# Fitting a nanobody to the loops of a phytocyanin domain

A site built from loops poses a mixed chemical problem: nonpolar side chains, acidic groups and exposed backbone lie close together, and a binder has to cover the greasy parts without leaving the polar ones short of partners. The site here belongs to a phytocyanin domain-containing protein from Erythranthe guttata.

Target: MALKKLVVVLLGVMLESNKVDATVWNVGDHGWTFDVQGWESGKNFMAGDTLVFNYKVGDHSVTIVNESNYKECIVPEDAIIYSSGHDEFVLNKGITYFTCGILGHCTAGMHIAPYAA

Starting nanobody: QVQLQESGGGLVQAGGSLRLSCAASGQINSNYIMGWFRQAPGKEREFVALIRLSDGKTYYADSVQGRFTISRDNAETTVYLQMNSLKPEDTAVYYCAAQRIPYGIGRAGKEYWGQGTQVTVSS

Folding the sequences together gives this model.
């Protein structure tokens, strides 16, 4: 009983130990600020990686939008806004569209669309 | 509900100055950001200047930094854009906008926009 559970746990651990360790990415060369768009280009994000948005509290915010709203810099009225100054997001597989939810900040280059494999 | 009325646009020669005003009415308070955007024909709307009403902190597009100044009256319902050293590339329709900023985790809230005022800078 205990040995069979241990073998299953060890096999699970061994299978999981073959995974690449998740990476923590600090968004932007100078933090989450104006003209950060394009920072994600050329980076190899993986599902399970964490993006960290650092900024002075009150200066910016972070929200996730759909592709259409991302391209048009539209933040829906009911979009959930994170504004702690240190916001962390675990990436799912695929593209995630992040933007600053403050008036004018998206059009000032505060949006990124990382692709995670 | 917030309504915004711009004024002060017009024709001015290059090197000249112009002052835009945006009068806000309705339920505006210190939890709002207000600012100016502009759109030239055939171009996308671009950010010009913003002011956070809670503390008066200002932000400027690089293209206007040092030439334009955003300010507010102390009664809090009018925002100004002083435009100095104007250039032909500043020619655009200038829009006033306002939005409530949530604290912490919250909802984005509605963006309010004025109808715009034309600024034309001749060479």
């Amino acid at each position: 009983m205990a040995l069979k559970k241990l073998v299953v746990v060890l096999l699970g651990v061994m299978l999981e130990s073959n995974k690449v360790d998740a990476t923590v990415w600090n968004v932007g060369d100078h933090g989450w600020t104006f003209d950060v768009q394009g920072w994600e280009s050329g980076k190899n994000f993986m599902a399970g990686d964490t993006l960290v948005f650092n900024y002075k509290v009150g200066d910016h915010s972070v929200t996730i939008v759909n592709e259409s709203n991302y391209k048009e810099c539209i933040v829906p009225e009911d979009a959930i806004i994170y504004s702690s100054g240190h916001d962390e997001f675990v990436l799912n597989k695929g593209i995630t569209y992040f933007t600053c939810g403050i008036l004018g900040h998206c059009t000032a280059g505060m949006h990124i669309a990382p692709y995670a494999a | 509900q917030v309504q915004l009325q711009e004024s002060g646009g017009g024709l001015v020669q290059a090197g000249g100055s112009l002052r835009l005003s945006c009068a806000a009415s309705g339920q505006i308070n210190s939890n709002y950001i207000m600012g100016w955007f502009r759109q030239a024909p055939g171009k996308e709307r671009e950010f010009v200047a913003l002011i956070r009403l809670s503390d008066g902190k200002t932000y400027y597009a690089d293209s206007v930094q040092g030439r334009f100044t955003i300010s507010r009256d102390n009664a809090e319902t009018t925002v100004y854009l002083q435009m100095n050293s104007l250039k032909p590339e500043d020619t655009a329709v200038y829009y006033c906008a306002a939005q409530r900023i949530p604290y912490g985790i919250g909802r984005a809230g509605k963006e309010y926009w004025g109808q715009g005022t034309q600024v034309t800078v001749s060479s």

All structures and binding changes here come from computation, with nothing measured at the bench. Numbering runs sequentially along each chain, without an antibody scheme.

In the starting model, binder I33, F37, L50, A97, Q99, E111 and W113 surround target L103. CDR3 runs along target residues E77 to S83, and CDR2 meets target D59. Each candidate is built on the current lead and compared with it.

## I105T+A108F+G109S

I105T+A108F+G109S tightens the predicted hold on the target. In CDR3, T105 still rests on target Y82. F108 adds contacts with target V75 and G101, while binder positions 108 and 109 give up their backbone hydrogen bonds to target E77. Wider coverage may outweigh that loss, though no mutation can be credited alone. All three carry forward.

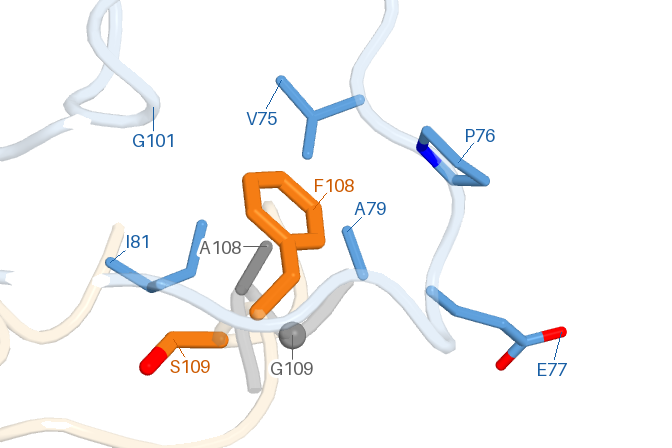
A108F and G109S near target V75, E77, I81 and G101, with old side chains gray, new ones orange and target residues blue. Each close-up shows one of several predicted models, with close polar atoms joined by dashes; the text counts only contacts that most of the models share.

## G35K+A97V+P102Y

With G35K+A97V+P102Y, the binder is predicted to bind far less avidly, and it cannot be placed reliably. In the lead, binder G35 (CDR1) and A97 (CDR3) border target L103, and P102 touches target I81. Crowding is plausible, since every replacement is larger.

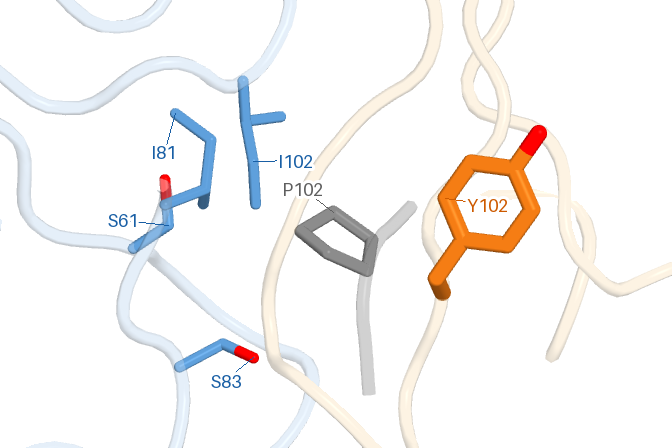
P102Y, overlaid on the earlier pose, near target S61, I81, S83 and I102.

## L50W+G106P+R107K

The calculations indicate that L50W+G106P+R107K strongly disfavors complex formation, leaving no trustworthy structure. Tryptophan may overfill the space where CDR2 meets target L103 and G104. Proline, lacking an amide hydrogen, could also disrupt the backbone pairing of binder G106 with target I81.

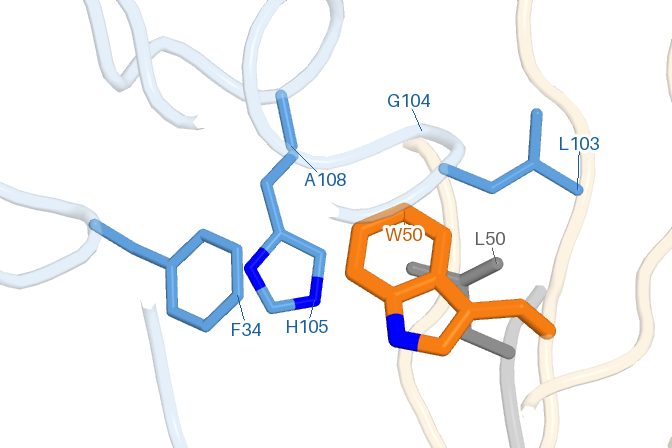
L50W among target F34, L103, G104, H105 and A108.

## A97I+T105Y+G106W

With A97I+T105Y+G106W, binding is expected to fall sharply. These CDR3 positions face target L103, Y82 and I81, respectively, in the lead. All gain bulk, but the modelled complex is too uncertain to show which matters.

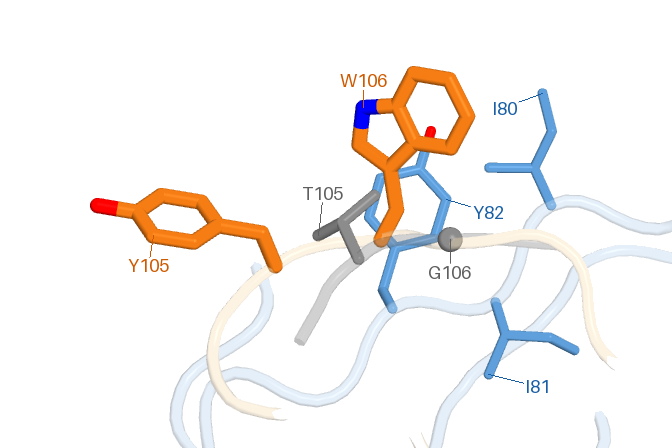
T105Y and G106W beside target I80, I81 and Y82.

## G106R

G106R loosens the modelled grip. The backbone bond to target I81 survives, but binder T105 trades its contact with target Y82 for a bond to target S83. Glycine may permit a loop shape that larger residues disturb, which would also fit the proline and tryptophan candidates.

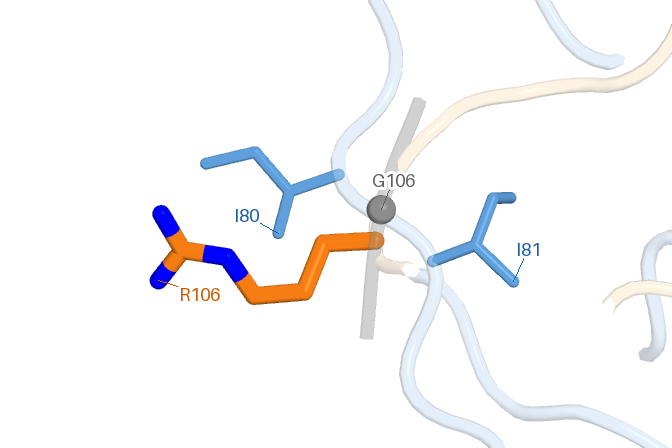
G106R beside target I80 and I81.

## I33L

With I33L, the model suggests less avid binding. This CDR1 isoleucine sits against target I102 and L103, whereas leucine only grazes them. The two side chains are isomers, so the position of the branch probably matters here.

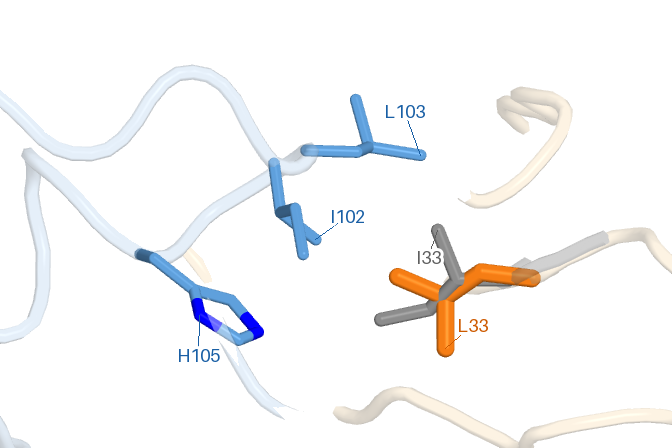
I33L near target I102, L103 and H105.

## Q99M

Q99M is calculated to disfavor the complex. Methionine at this CDR3 position contacts target G101, I102 and L103, but loses glutamine's hydrogen bonds to the backbone of target G101 and L103. Even this greasy patch seems to need a polar partner.

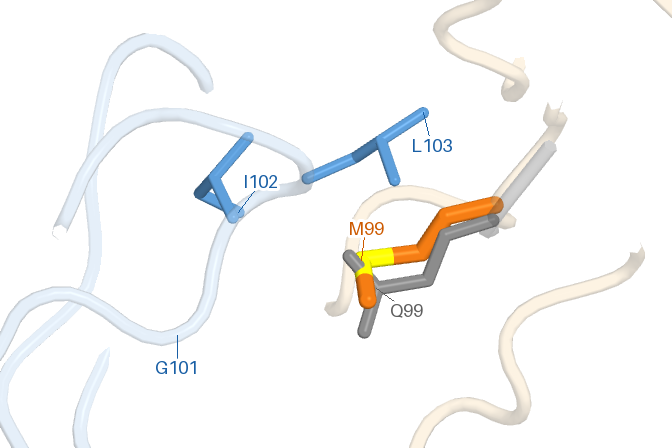
Q99M against target G101, I102 and L103.

## R52N

After R52N, binding is expected to stay about level with the current lead. CDR2 loses a salt bridge to target D59 and a hydrogen bond to the backbone of target G58. Perhaps those interactions barely repay the cost of displacing water. The lead keeps arginine.

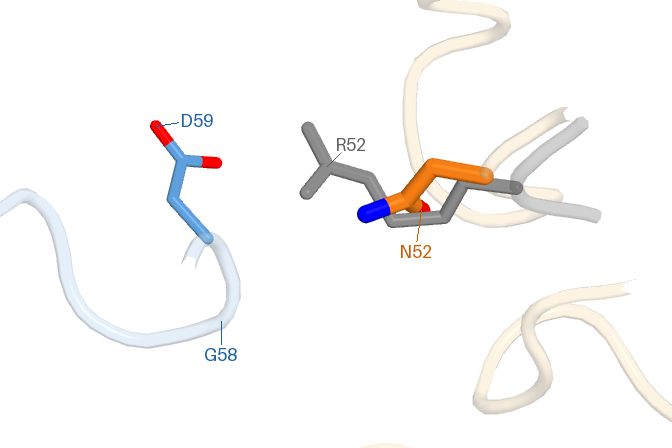
R52N beside target G58 and D59.

## P102F

P102F leaves the predicted hold looser. This CDR3 position stops resting on target I81 and instead forms a backbone hydrogen bond to target S83. Proline's compact ring may both fit the surface and stiffen the loop, consistent with the earlier tyrosine-containing candidate.

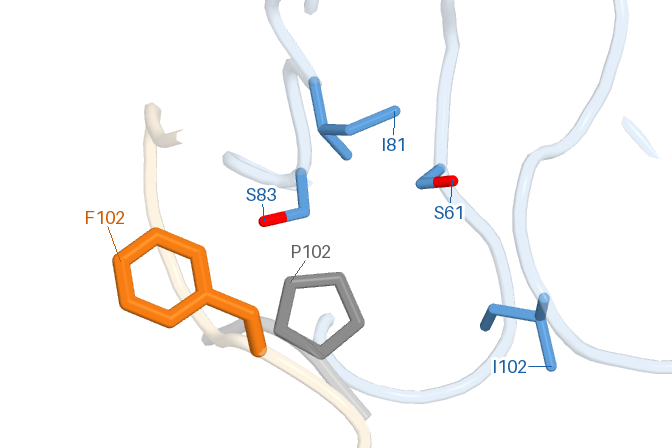
P102F near target S61, I81, S83 and I102.

## E111S

With E111S, predicted binding is much weaker. The CDR3 glutamate lies against target L103, which serine hardly reaches. A charged side chain can offer useful packing through its methylene groups, although that contact alone hardly explains so large a drop.

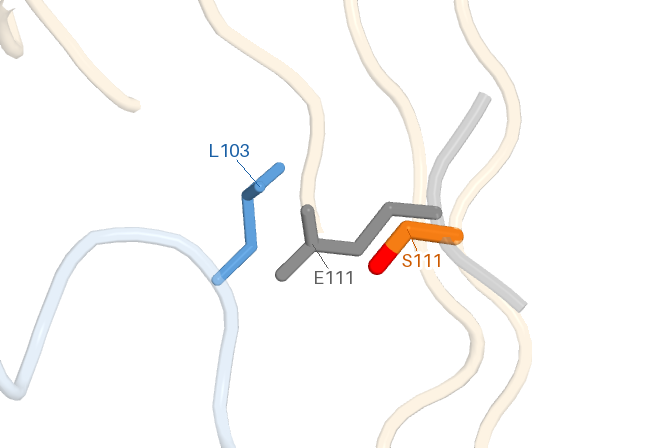
E111S beside target L103.

## G104A

The calculations indicate that binder G104A favors complex formation. Alanine keeps the backbone hydrogen bond to target S83, and its CDR3 neighbor T105 gains one too, while binder F108 slips off target G101. The methyl group may steady the loop by limiting backbone freedom. This candidate becomes the current lead.

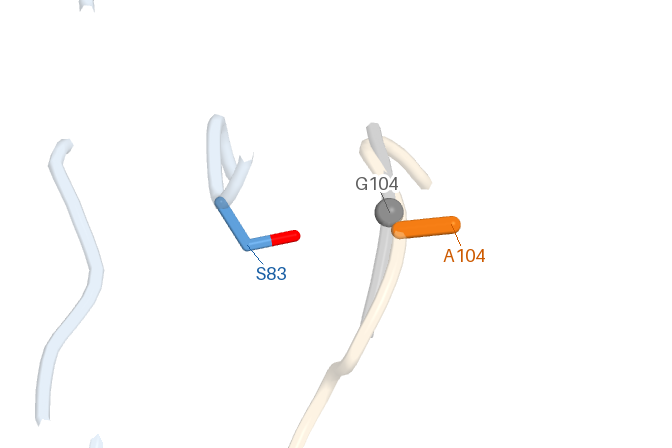
Binder G104A beside target S83.

## F108Q

With F108Q, binding is expected to increase. Glutamine keeps the contacts with target V75 and E77 and the backbone pairing with target A79. It leaves target I81, but reaches target P76 and hydrogen-bonds to the backbone of target G101. A side chain that both packs and ends in an amide apparently suits this spot better than a ring. Q108 carries forward.

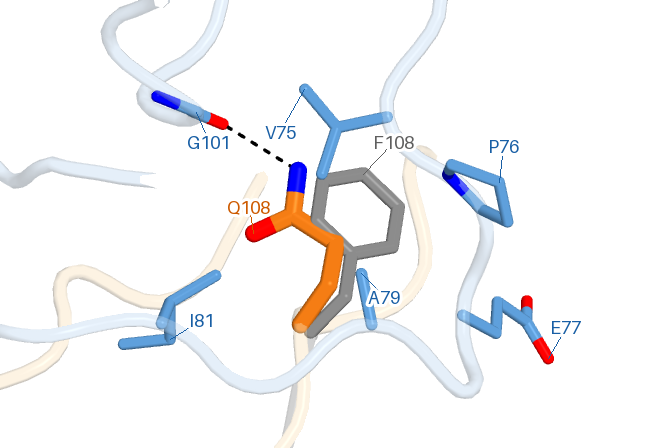
F108Q among target V75, P76, E77, A79, I81 and G101.

## T105V

T105V slackens the computed hold. Valine still touches target Y82, but the backbone bond to target S83 disappears. Since the side chains are similar in shape, threonine's hydroxyl may help indirectly, through solvation or loop geometry.

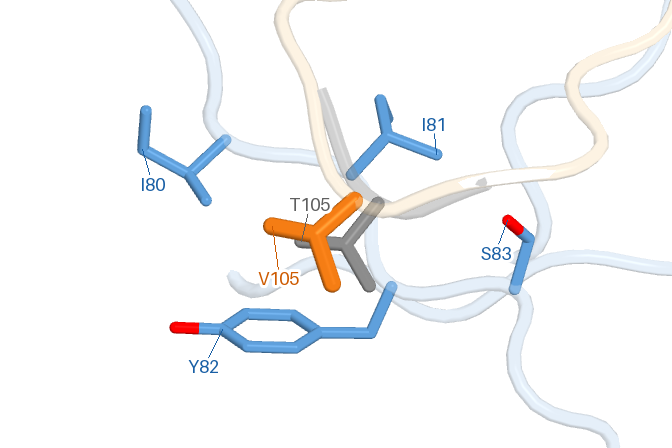
T105V along target I80, I81, Y82 and S83.

## Q108G

With Q108G, the binder is predicted to bind less avidly. Glycine only brushes the target, losing the contacts around target V75 and the hydrogen bonds to target A79 and G101. This suggests that the side chain helps anchor CDR3.

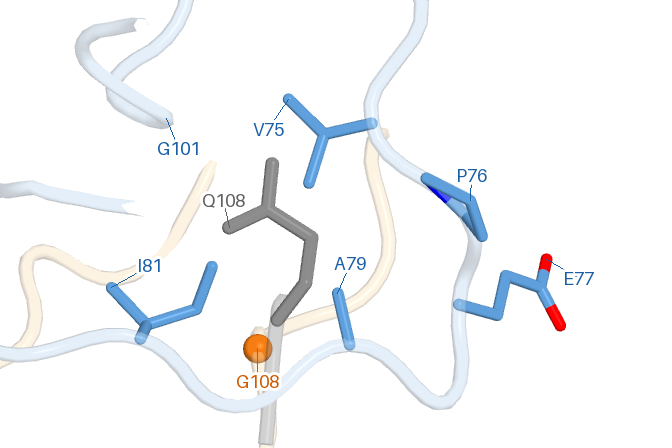
Q108G near target V75, P76, E77, A79, I81 and G101.

## L50V+K57L+Q108K

L50V+K57L+Q108K is computed to disfavor the complex. K108 gains a salt bridge with target E77 and a bond to the backbone of target V75, but loses the bond to target G101. In CDR2, V50 no longer reaches target G104, and L57 makes no lasting contact. The new charge pair is apparently not enough, though the mutations' effects cannot be separated.

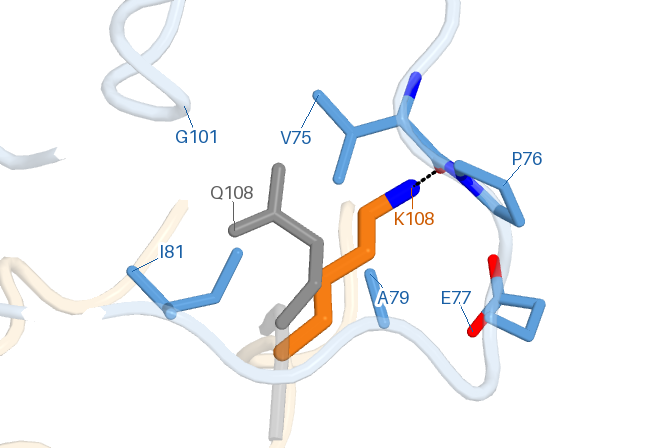
Q108K near target V75, P76, E77, A79, I81 and G101.

## L50I

After L50I, expected binding is about the same. The side chain shifts from target L103 and G104 to target F34, plausibly an even exchange of nonpolar contact. Leucine stays in the lead.

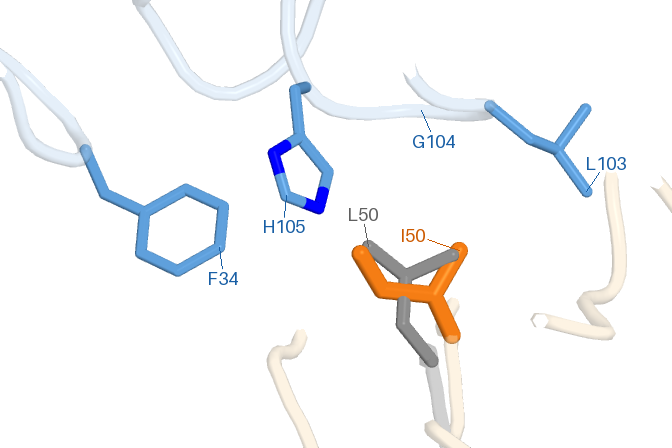
L50I near target F34, L103, G104 and H105.

## Y103F

Y103F leaves the predicted hold much as it is. Either ring at this CDR3 position lies against target G58, so the hydroxyl appears dispensable. The mutation is not kept.

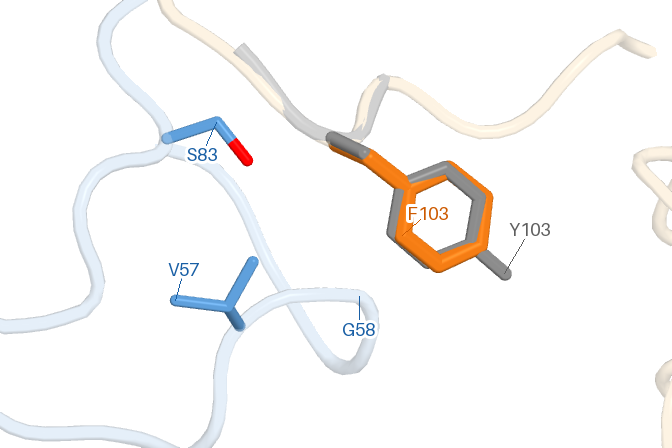
Y103F near target V57, G58 and S83.

## Y59M

With Y59M, the binder is modelled to bind about as well as before. Methionine preserves this CDR2 position's contacts with target F34 and A108 but drops the hydrogen bond to target D35. That bond also vanishes in several weaker candidates, and this result suggests its loss is not what sets them back. The lead is unchanged.

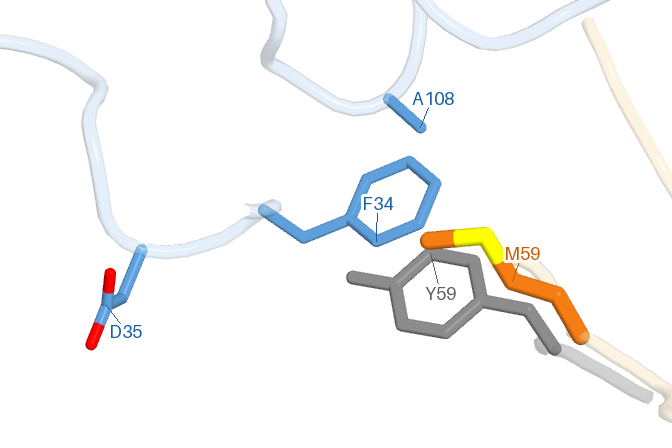
Y59M near target F34, D35 and A108.

## The resulting design

The best design is the F108Q candidate, which carries G104A+I105T+A108Q+G109S relative to the start, all in CDR3. It is predicted to bind far better than the starting nanobody.

Final sequence: QVQLQESGGGLVQAGGSLRLSCAASGQINSNYIMGWFRQAPGKEREFVALIRLSDGKTYYADSVQGRFTISRDNAETTVYLQMNSLKPEDTAVYYCAAQRIPYATGRQSKEYWGQGTQVTVSS

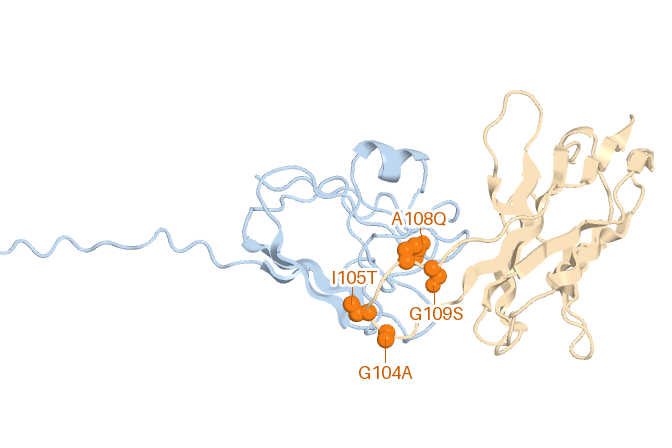
The final complex, with the target pale blue, the binder pale orange and side chains that differ from the start as orange spheres.

## What this target wants

The predictions favor a close fit around target L103: isoleucine at binder position 33, the reach of glutamate at 111, and glutamine at 99 to satisfy the target backbone. Binder F37, a small A97 and leucine at 50 complete the enclosure, with isoleucine tolerated at 50.

Along target V75 to S83, they favor a CDR3 shaped for backbone hydrogen bonding, with P102, A104, T105 and G106, plus a glutamine at 108 that both packs and bonds to target G101. Binder positions 52, 59 and 103 look more forgiving, at least for the replacements tried.

The predictions argue against shortening binder residues 108 or 111, removing the polar group at 99 or 105, and replacing P102 or G106 with something bulky. Extra bulk around target L103 also looks risky, although that evidence comes only from combined mutations.